The target was an ASCH domain-containing protein from Nostocales, possibly a single domain of it, with the sequence: MIFSFSLTNKLSEQLNKPNPLLTGAKTVTRRNWSEKHAQQIVCAYQKGNGTHQAWSNMPYVKGAYRMGFVSLTSVPVFEKLANMPEEDVLAEGGLWASKQEFIEFIKMTPNDFVWVVRFKFFN

The starting binder was a nanobody (VHH) with the sequence: QVQLVESGGGLVQAGGSLRLSCAASGALSSFIVMTWFRQAPGKEREFVAAVLIRSGSTTYLPSVKGRFTISRDNAKNTVYLQMSSLKPEDTAVYYCGGILVRRDDEGDEEEYWGQGTQVTVSS

The predicted pose of the binder on its target:
Amino acid sequence: MIFSFSLTNKLSEQLNKPNPLLTGAKTVTRRNWSEKHAQQIVCAYQKGNGTHQAWSNMPYVKGAYRMGFVSLTSVPVFEKLANMPEEDVLAEGGLWASKQEFIEFIKMTPNDFVWVVRFKFFN
Amino acid sequence: QVQLVESGGGLVQAGGSLRLSCAASGALSSFIVMTWFRQAPGKEREFVAAVLIRSGSTTYLPSVKGRFTISRDNAKNTVYLQMSSLKPEDTAVYYCGGILVRRDDEGDEEEYWGQGTQVTVSS
Repeated sequence: MIFSFSLTNKLSEQLNKPNPLLTGAKTVTRRNWSEKHAQQIVCAYQKGNGTHQAWSNMPYVKGAYRMGFVSLTSVPVFEKLANMPEEDVLAEGGLWASKQEFIEFIKMTPNDFVWVVRFKFFN
Repeated sequence: QVQLVESGGGLVQAGGSLRLSCAASGALSSFIVMTWFRQAPGKEREFVAAVLIRSGSTTYLPSVKGRFTISRDNAKNTVYLQMSSLKPEDTAVYYCGGILVRRDDEGDEEEYWGQGTQVTVSS
């Protein structure tokens, strides 16, 4: 499976900060996946296949390239954003000052649910 | 299609002030971040300031912090860079850039840049 980190890459560049995927600071990502897509990742993890490609954008985008890989450290979980631990702001990459700023940034609300994906990046 | 257009550049004496404007042809609220960069002749492009559009959080290049202020006016779809205490080393072409997200999916963001406005600070 393919994980795009295009927003992480562009945001770190625009804020003039180190790319948190490349530094290893980013160990969690929150994705608004369809149930079908999420179940594909969950099923793969449960079968012992928790390593996926990490890309700079979706492969069909001009100039997209594989940055490396992400190995899931736990099964993805569907969780309410209000339940996000404050320390996850750093684990998301530390590009936000607070949980509230992160939730507003992704154009969601505390009552929304997302798939929480924990991983380690390597290349 | 969204365009970013800078204005407000010119010639100013050291210690003077200028306000740069970055007008978006679409709704500024569709952007997640807006950034000012500058490029002096023979040098690489340099980050100056950024604002997260939803939260209003700002980040500055250390050498301009306290002298420059980035702000937004959502009603006018415009981001400003108020520059004061200008120094000859601030001489550059100033560019605004931004990231626009049309949907809340990774890989559906678009990066926009203006053509630049010249700022010249004489001693």

Residues are numbered sequentially along each chain, not by an antibody scheme. All structures and outcomes described here were predicted computationally, and none was tested by experiment.

The site lay mainly on two helical stretches of the target, one running from S6 to L15 and the other from E101 to I106, followed by the loop residue K107. The nanobody's CDR1 contacted target L11, Q14 and F105, while CDR2 met L15, E101, E104 and K107. Its acidic CDR3 lay against target S6, L7, K10 and Q14 and reached R31 and K107. A script chose the substitutions, and each mutant was compared with the best design so far, termed the incumbent.

## Mutant 1: G107F

G107F, in CDR3, was strongly disfavored by the calculation. The glycine backbone had been hydrogen-bonded to target S6, whereas the mutant could not be placed reliably on the target. With its neighboring residues as they stood, the loop may have been unable to accommodate a side chain here.

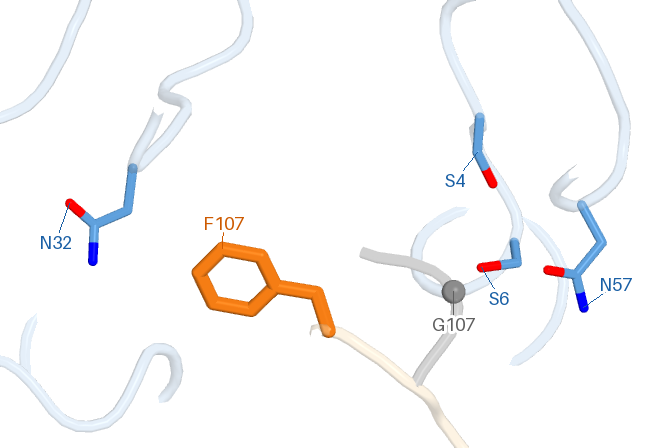
Binder G107F laid onto the earlier design's pose near target S4, S6, N32 and N57, with the old residue in gray, the new in orange and the target's in blue. Dashes in these pictures mark polar contacts in a single prediction; the text counts only contacts that most of the models share.

## Mutant 2: L52R and S57D

The CDR2 pair L52R and S57D scored far below the incumbent. Binder L52 had rested against target L15 and E101, and binder S57 had been hydrogen-bonded to that glutamate. No dependable complex emerged for the mutant. Either a charge beside the target leucine or a carboxylate facing the glutamate could have been responsible.

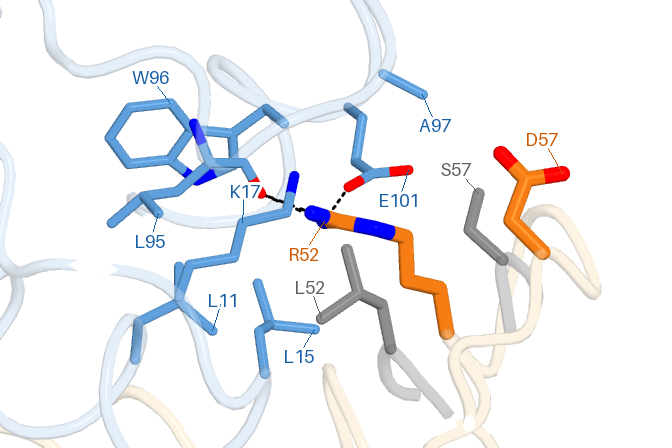
Binder L52R and S57D among target L11, L15, W96 and E101.

## Mutant 3: D105S and E111K

Together, D105S and E111K in CDR3 were predicted to be highly deleterious. Binder D105 had only grazed target N32, while binder E111 had been hydrogen-bonded to target Q14, close to the similarly charged E13. Although lysine might have relieved that repulsion, the mutant's binding mode was uncertain. Disruption of the Q14 bond was a plausible cause, but the substitutions were not separated.

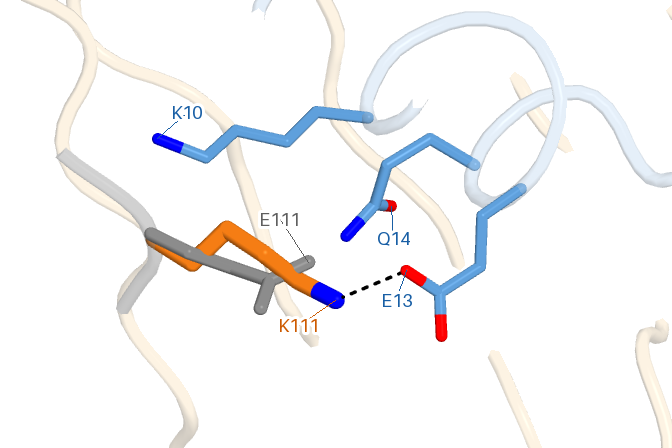
Binder E111K beside target K10, E13 and Q14.

## Mutant 4: E109N

The CDR3 substitution E109N was expected to hurt severely. The glutamate had lain along target S6, L7 and K10, with hydrogen bonds to S6 and the L7 backbone and a salt bridge to K10. The mutant had no well-defined position on the target, perhaps because asparagine was too short to cover this patch.

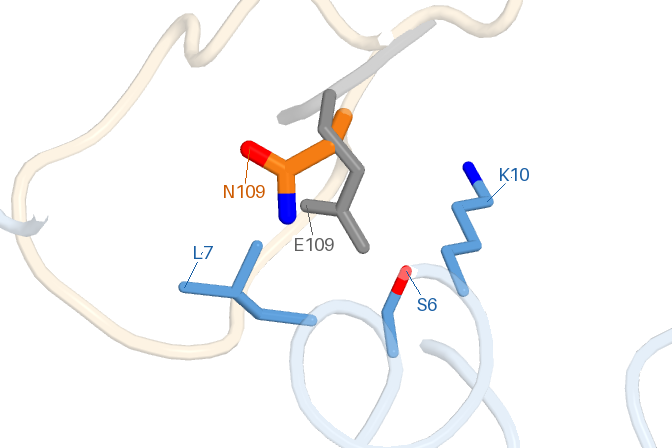
Binder E109N with target S6, L7 and K10.

## Mutant 5: G107A

By the score, G107A in CDR3 was far inferior, leaving the starting design as the incumbent. Where glycine had offered a backbone hydrogen bond to target S6, alanine gave no trustworthy complex. That even a methyl group was costly suggested that this version of the loop relied on glycine's small size or conformational freedom.

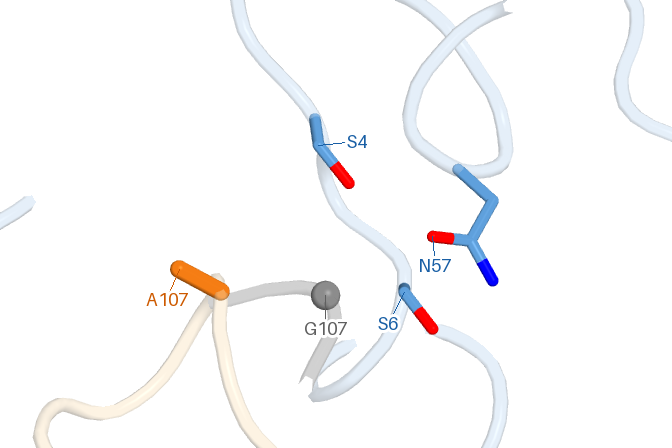
Binder G107A near target S4, S6 and N57.

## Mutant 6: V101L

The calculation favored V101L in CDR3, and this mutant became the incumbent. Valine had contributed only a backbone hydrogen bond to target K107. Leucine kept that bond and also reached target L7 and I106. Its extra carbon probably allowed it to bridge nonpolar surfaces on the two helical stretches.

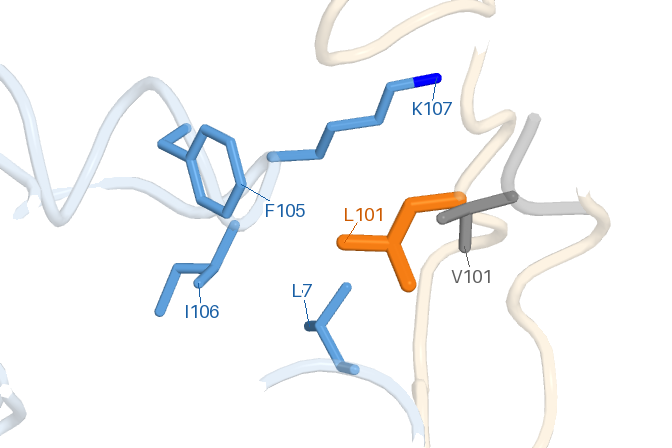
Binder V101L among target L7, F105, I106 and K107.

## Mutant 7: G107F and E109W

Introduced together into CDR3, G107F and E109W scored above the incumbent and were carried forward with V101L. Binder G107 had by then no persistent target contact, whereas phenylalanine lay against target R31, N32, I106 and M108. Tryptophan preserved the glutamate's packing with target S6, L7 and K10 and hydrogen-bonded to the side chain and backbone of S6.

The salt bridge to target K10 passed to binder E111, which no longer sat close to target E13. Binder D105 also gained contact with target W33, while binder V33 lost target L11. Since G107F alone had been strongly disfavored in the starting design, its acceptance here presumably depended on V101L, E109W or both. Neither aromatic residue could be credited separately for the gain.

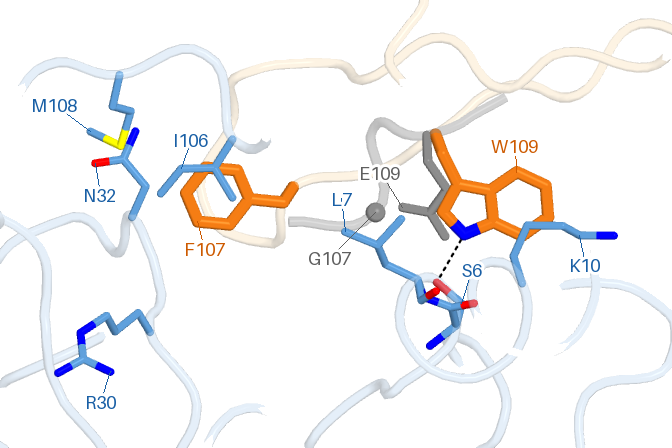
Binder G107F and E109W with target S6, L7, K10, N32, I106 and M108.

## Mutant 8: R103Y and F107I

Combining R103Y with F107I in CDR3 gave a mutant that was much inferior by the score. Binder R103 had formed a salt bridge with target D112, and tyrosine found no lasting partner. Isoleucine touched only target L7, giving up the ring's contacts with R31, N32, I106 and M108. Binder D105 also left target W33, and binder E106 lost a salt bridge to target R31. The loop appeared less well seated overall, though either substitution could have caused this.

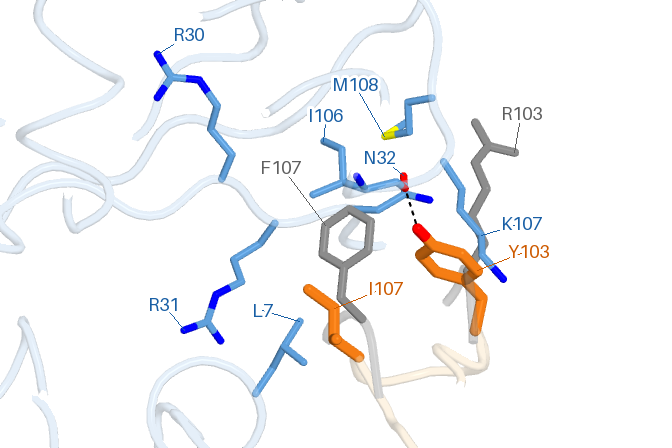
Binder R103Y and F107I with target L7, R31, N32, I106 and M108.

## Mutant 9: D105N

D105N, in CDR3, was predicted to be neutral and was not retained. Aspartate had rested on target W33 and shared a main-chain hydrogen bond with target N32, while asparagine merely brushed N32. The charge and these contacts therefore seemed to contribute little.

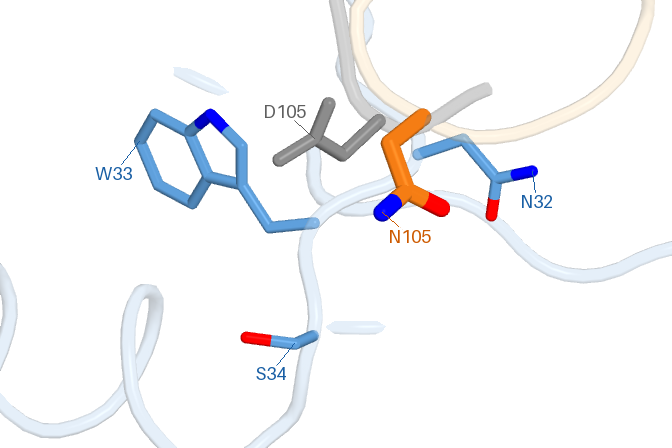
Binder D105N beside target N32, W33 and S34.

## Mutant 10: L101N

With L101N in CDR3, the design fell far below the incumbent. Leucine had been nestled against target L7, I106 and K107, and the mutant could not be docked with confidence. Asparagine is similar in shape but polar, so the result supported the inference that this position needed a hydrophobic side chain.

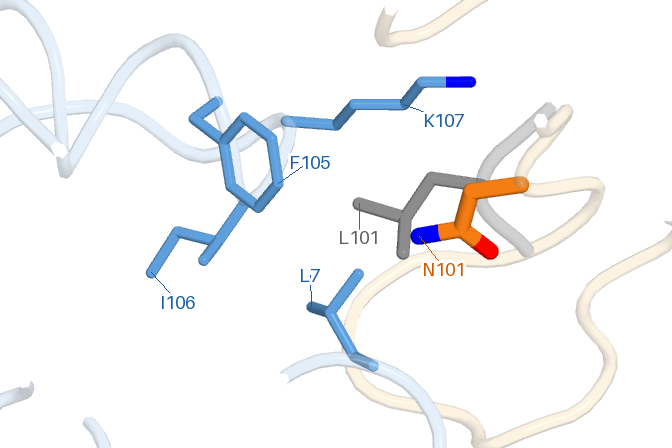
Binder L101N among target L7, F105, I106 and K107.

## Mutant 11: G97D

G97D, at the base of CDR3, was predicted to be beneficial and joined the incumbent. Glycine had made no consistent contact with the target, whereas aspartate formed a hydrogen bond to target Q14. A carboxylate is a good acceptor for a glutamine amide, and it probably helped to satisfy a polar group that the nanobody already partly covered.

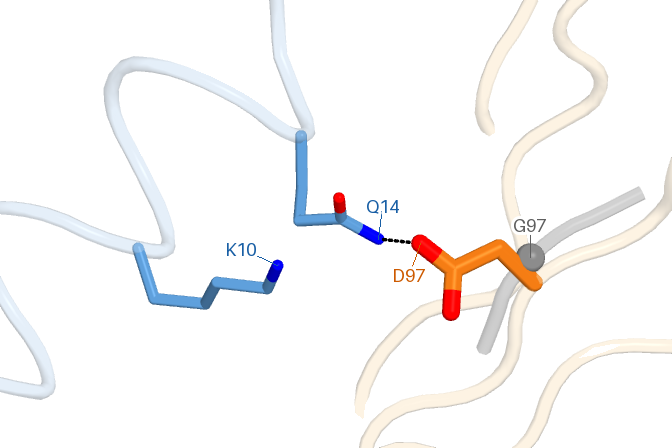
Binder G97D with target K10 and Q14.

## Mutant 12: R54L

The CDR2 substitution R54L scored about level with the incumbent, which was kept. Both side chains lay against target E104 and K107. Leucine removed the positive charge near that lysine, and binder S29 gained a backbone hydrogen bond to it. These apparent gains brought no net benefit, for reasons the contacts did not reveal.

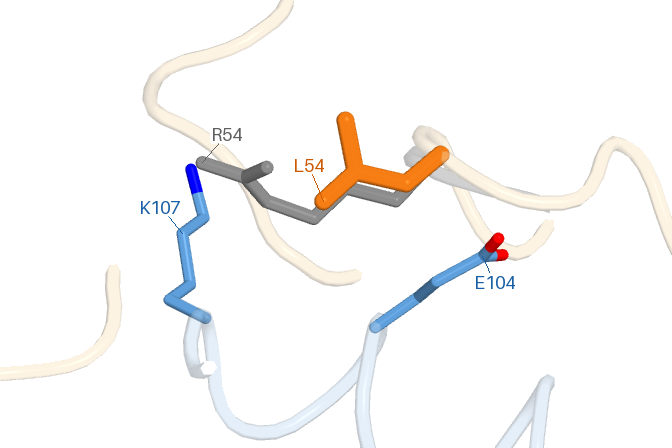
Binder R54L beside target E104 and K107.

## Mutant 13: S55D

The calculation heavily disfavored S55D in CDR2. Serine had been hydrogen-bonded to target E101, and aspartate instead held a negative charge against it. Binder L52 lost its packing with the same glutamate, and binder S57 its hydrogen bond. Electrostatic repulsion thus appeared to unsettle the surrounding loop as well.

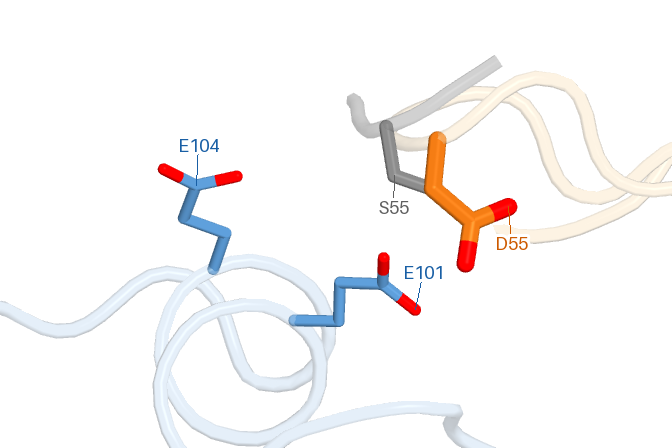
Binder S55D with target E101 and E104.

## Mutant 14: T35L

T35L, in CDR1, was predicted to be severely deleterious. Threonine had been hydrogen-bonded to both the backbone and the side chain of target Q14, and no reliable arrangement was found for the mutant. Leucine lacks the hydroxyl and is larger, so it probably removed those bonds while crowding the glutamine.

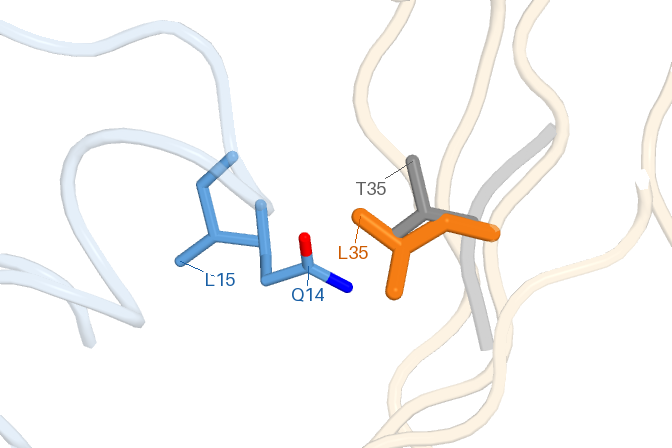
Binder T35L laid onto the earlier design's pose, beside target Q14 and L15.

## Mutant 15: L52W

L52W in CDR2 was expected to hurt considerably. Leucine had fitted against target L15, E101 and F105, but with tryptophan the nanobody's placement became uncertain. The space was probably too confined for an indole, a reading also compatible with the earlier mutant containing L52R.

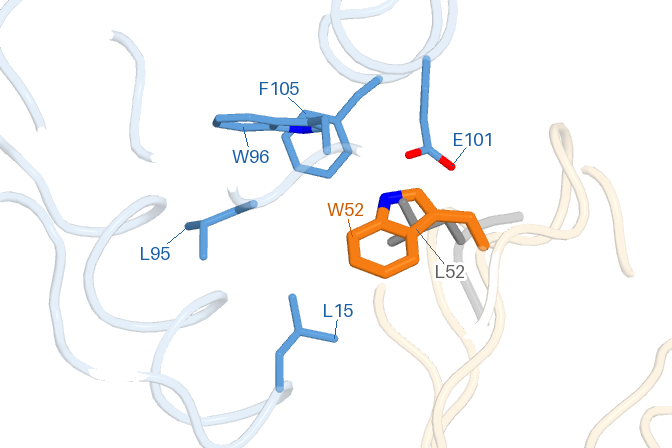
Binder L52W among target L15, L95, W96, E101 and F105.

## Mutant 16: D108K

The CDR3 charge reversal D108K was neither favored nor disfavored, and was not adopted. Aspartate had made glancing contact with target S6, and lysine was just as marginally associated with target Y60. The position seemed too peripheral for its charge to matter.

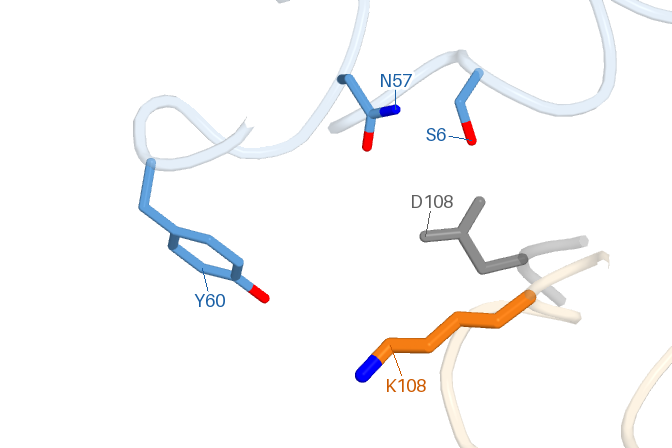
Binder D108K near target S6, N57 and Y60.

## Mutant 17: S55R

S55R in CDR2 scored below the incumbent. Arginine remained against target E101 but hydrogen-bonded to target Q100 instead, and binder R54 lost contact with target K107. The penalty was smaller than for aspartate, yet a complementary charge did not replace serine, perhaps because only the short donor was well placed to bond to the glutamate.

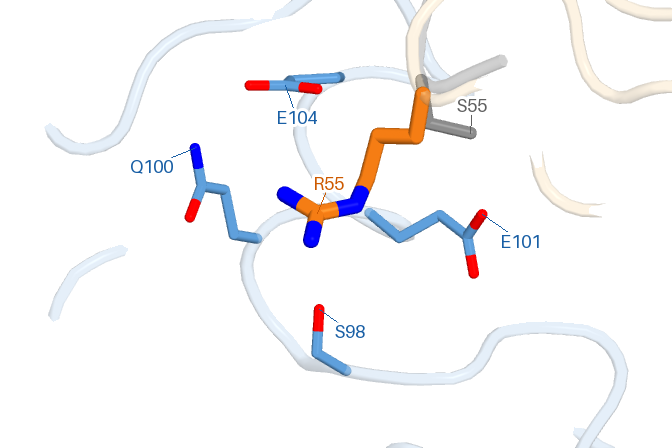
Binder S55R with target S98, Q100, E101 and E104.

## Mutant 18: S30Q

S30Q, in CDR1, was expected neither to help nor to hurt, and the incumbent stood. The hydrogen bond to target K107 persisted, as was reasonable for one made through the binder's backbone. Binder L101 lost contact with target L7 without an evident cost.

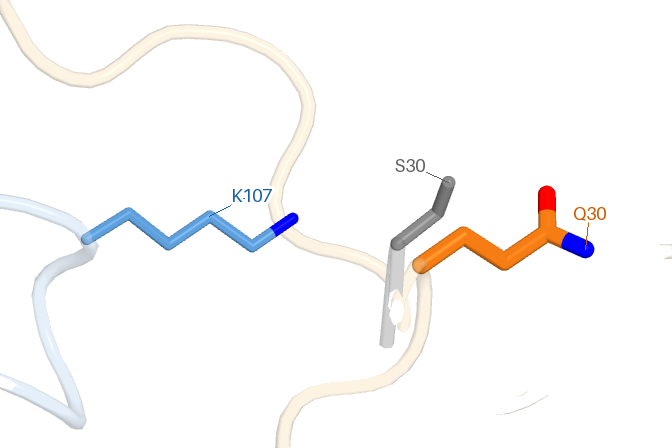
Binder S30Q beside target K107.

## The final design and the preferences of the site

The best design overall was mutant 11, which carried G97D, V101L, G107F and E109W, all in CDR3. It scored far above the starting nanobody, and its interface was predicted with confidence.

Its sequence was: QVQLVESGGGLVQAGGSLRLSCAASGALSSFIVMTWFRQAPGKEREFVAAVLIRSGSTTYLPSVKGRFTISRDNAKNTVYLQMSSLKPEDTAVYYCDGILLRRDDEFDWEEYWGQGTQVTVSS

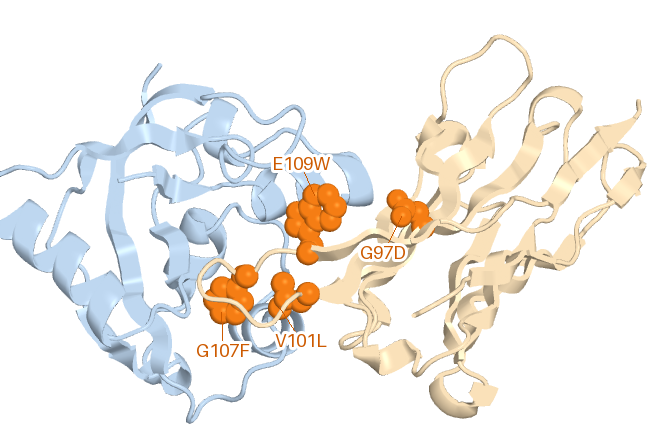
The final complex, with the target in pale blue, the binder in pale orange and the side chains that differ from the start as orange spheres.

The predictions favored compact hydrogen-bonding partners for two polar residues of the target. Target Q14 was engaged by binder T35 and D97 and flanked by binder F37, F47 and I99. Target E101 was met by the small hydroxyl side chains of binder S55 and S57.

The nonpolar surfaces were best served by leucine at binder position 52, against target L15 and F105, and at binder position 101, against target L7 and I106. With the latter in place, the calculation favored binder F107 and W109 as a pair, accompanied by salt bridges from binder E106 to target R31 and from binder E111 to target K10. Binder positions 30, 54, 105 and 108 each tolerated the one substitution tested there in isolation.

On the binder, the predictions argued against an acidic or long side chain at 55, an aliphatic replacement for the hydroxyl at 35, greater bulk at 52 and a short amide at 101 or 109. They also disfavored the pairs L52R with S57D, D105S with E111K, and R103Y with F107I. Replacing G107 in the otherwise unchanged starting loop was likewise disfavored: an aromatic ring there was favored only in combination with other changes in CDR3.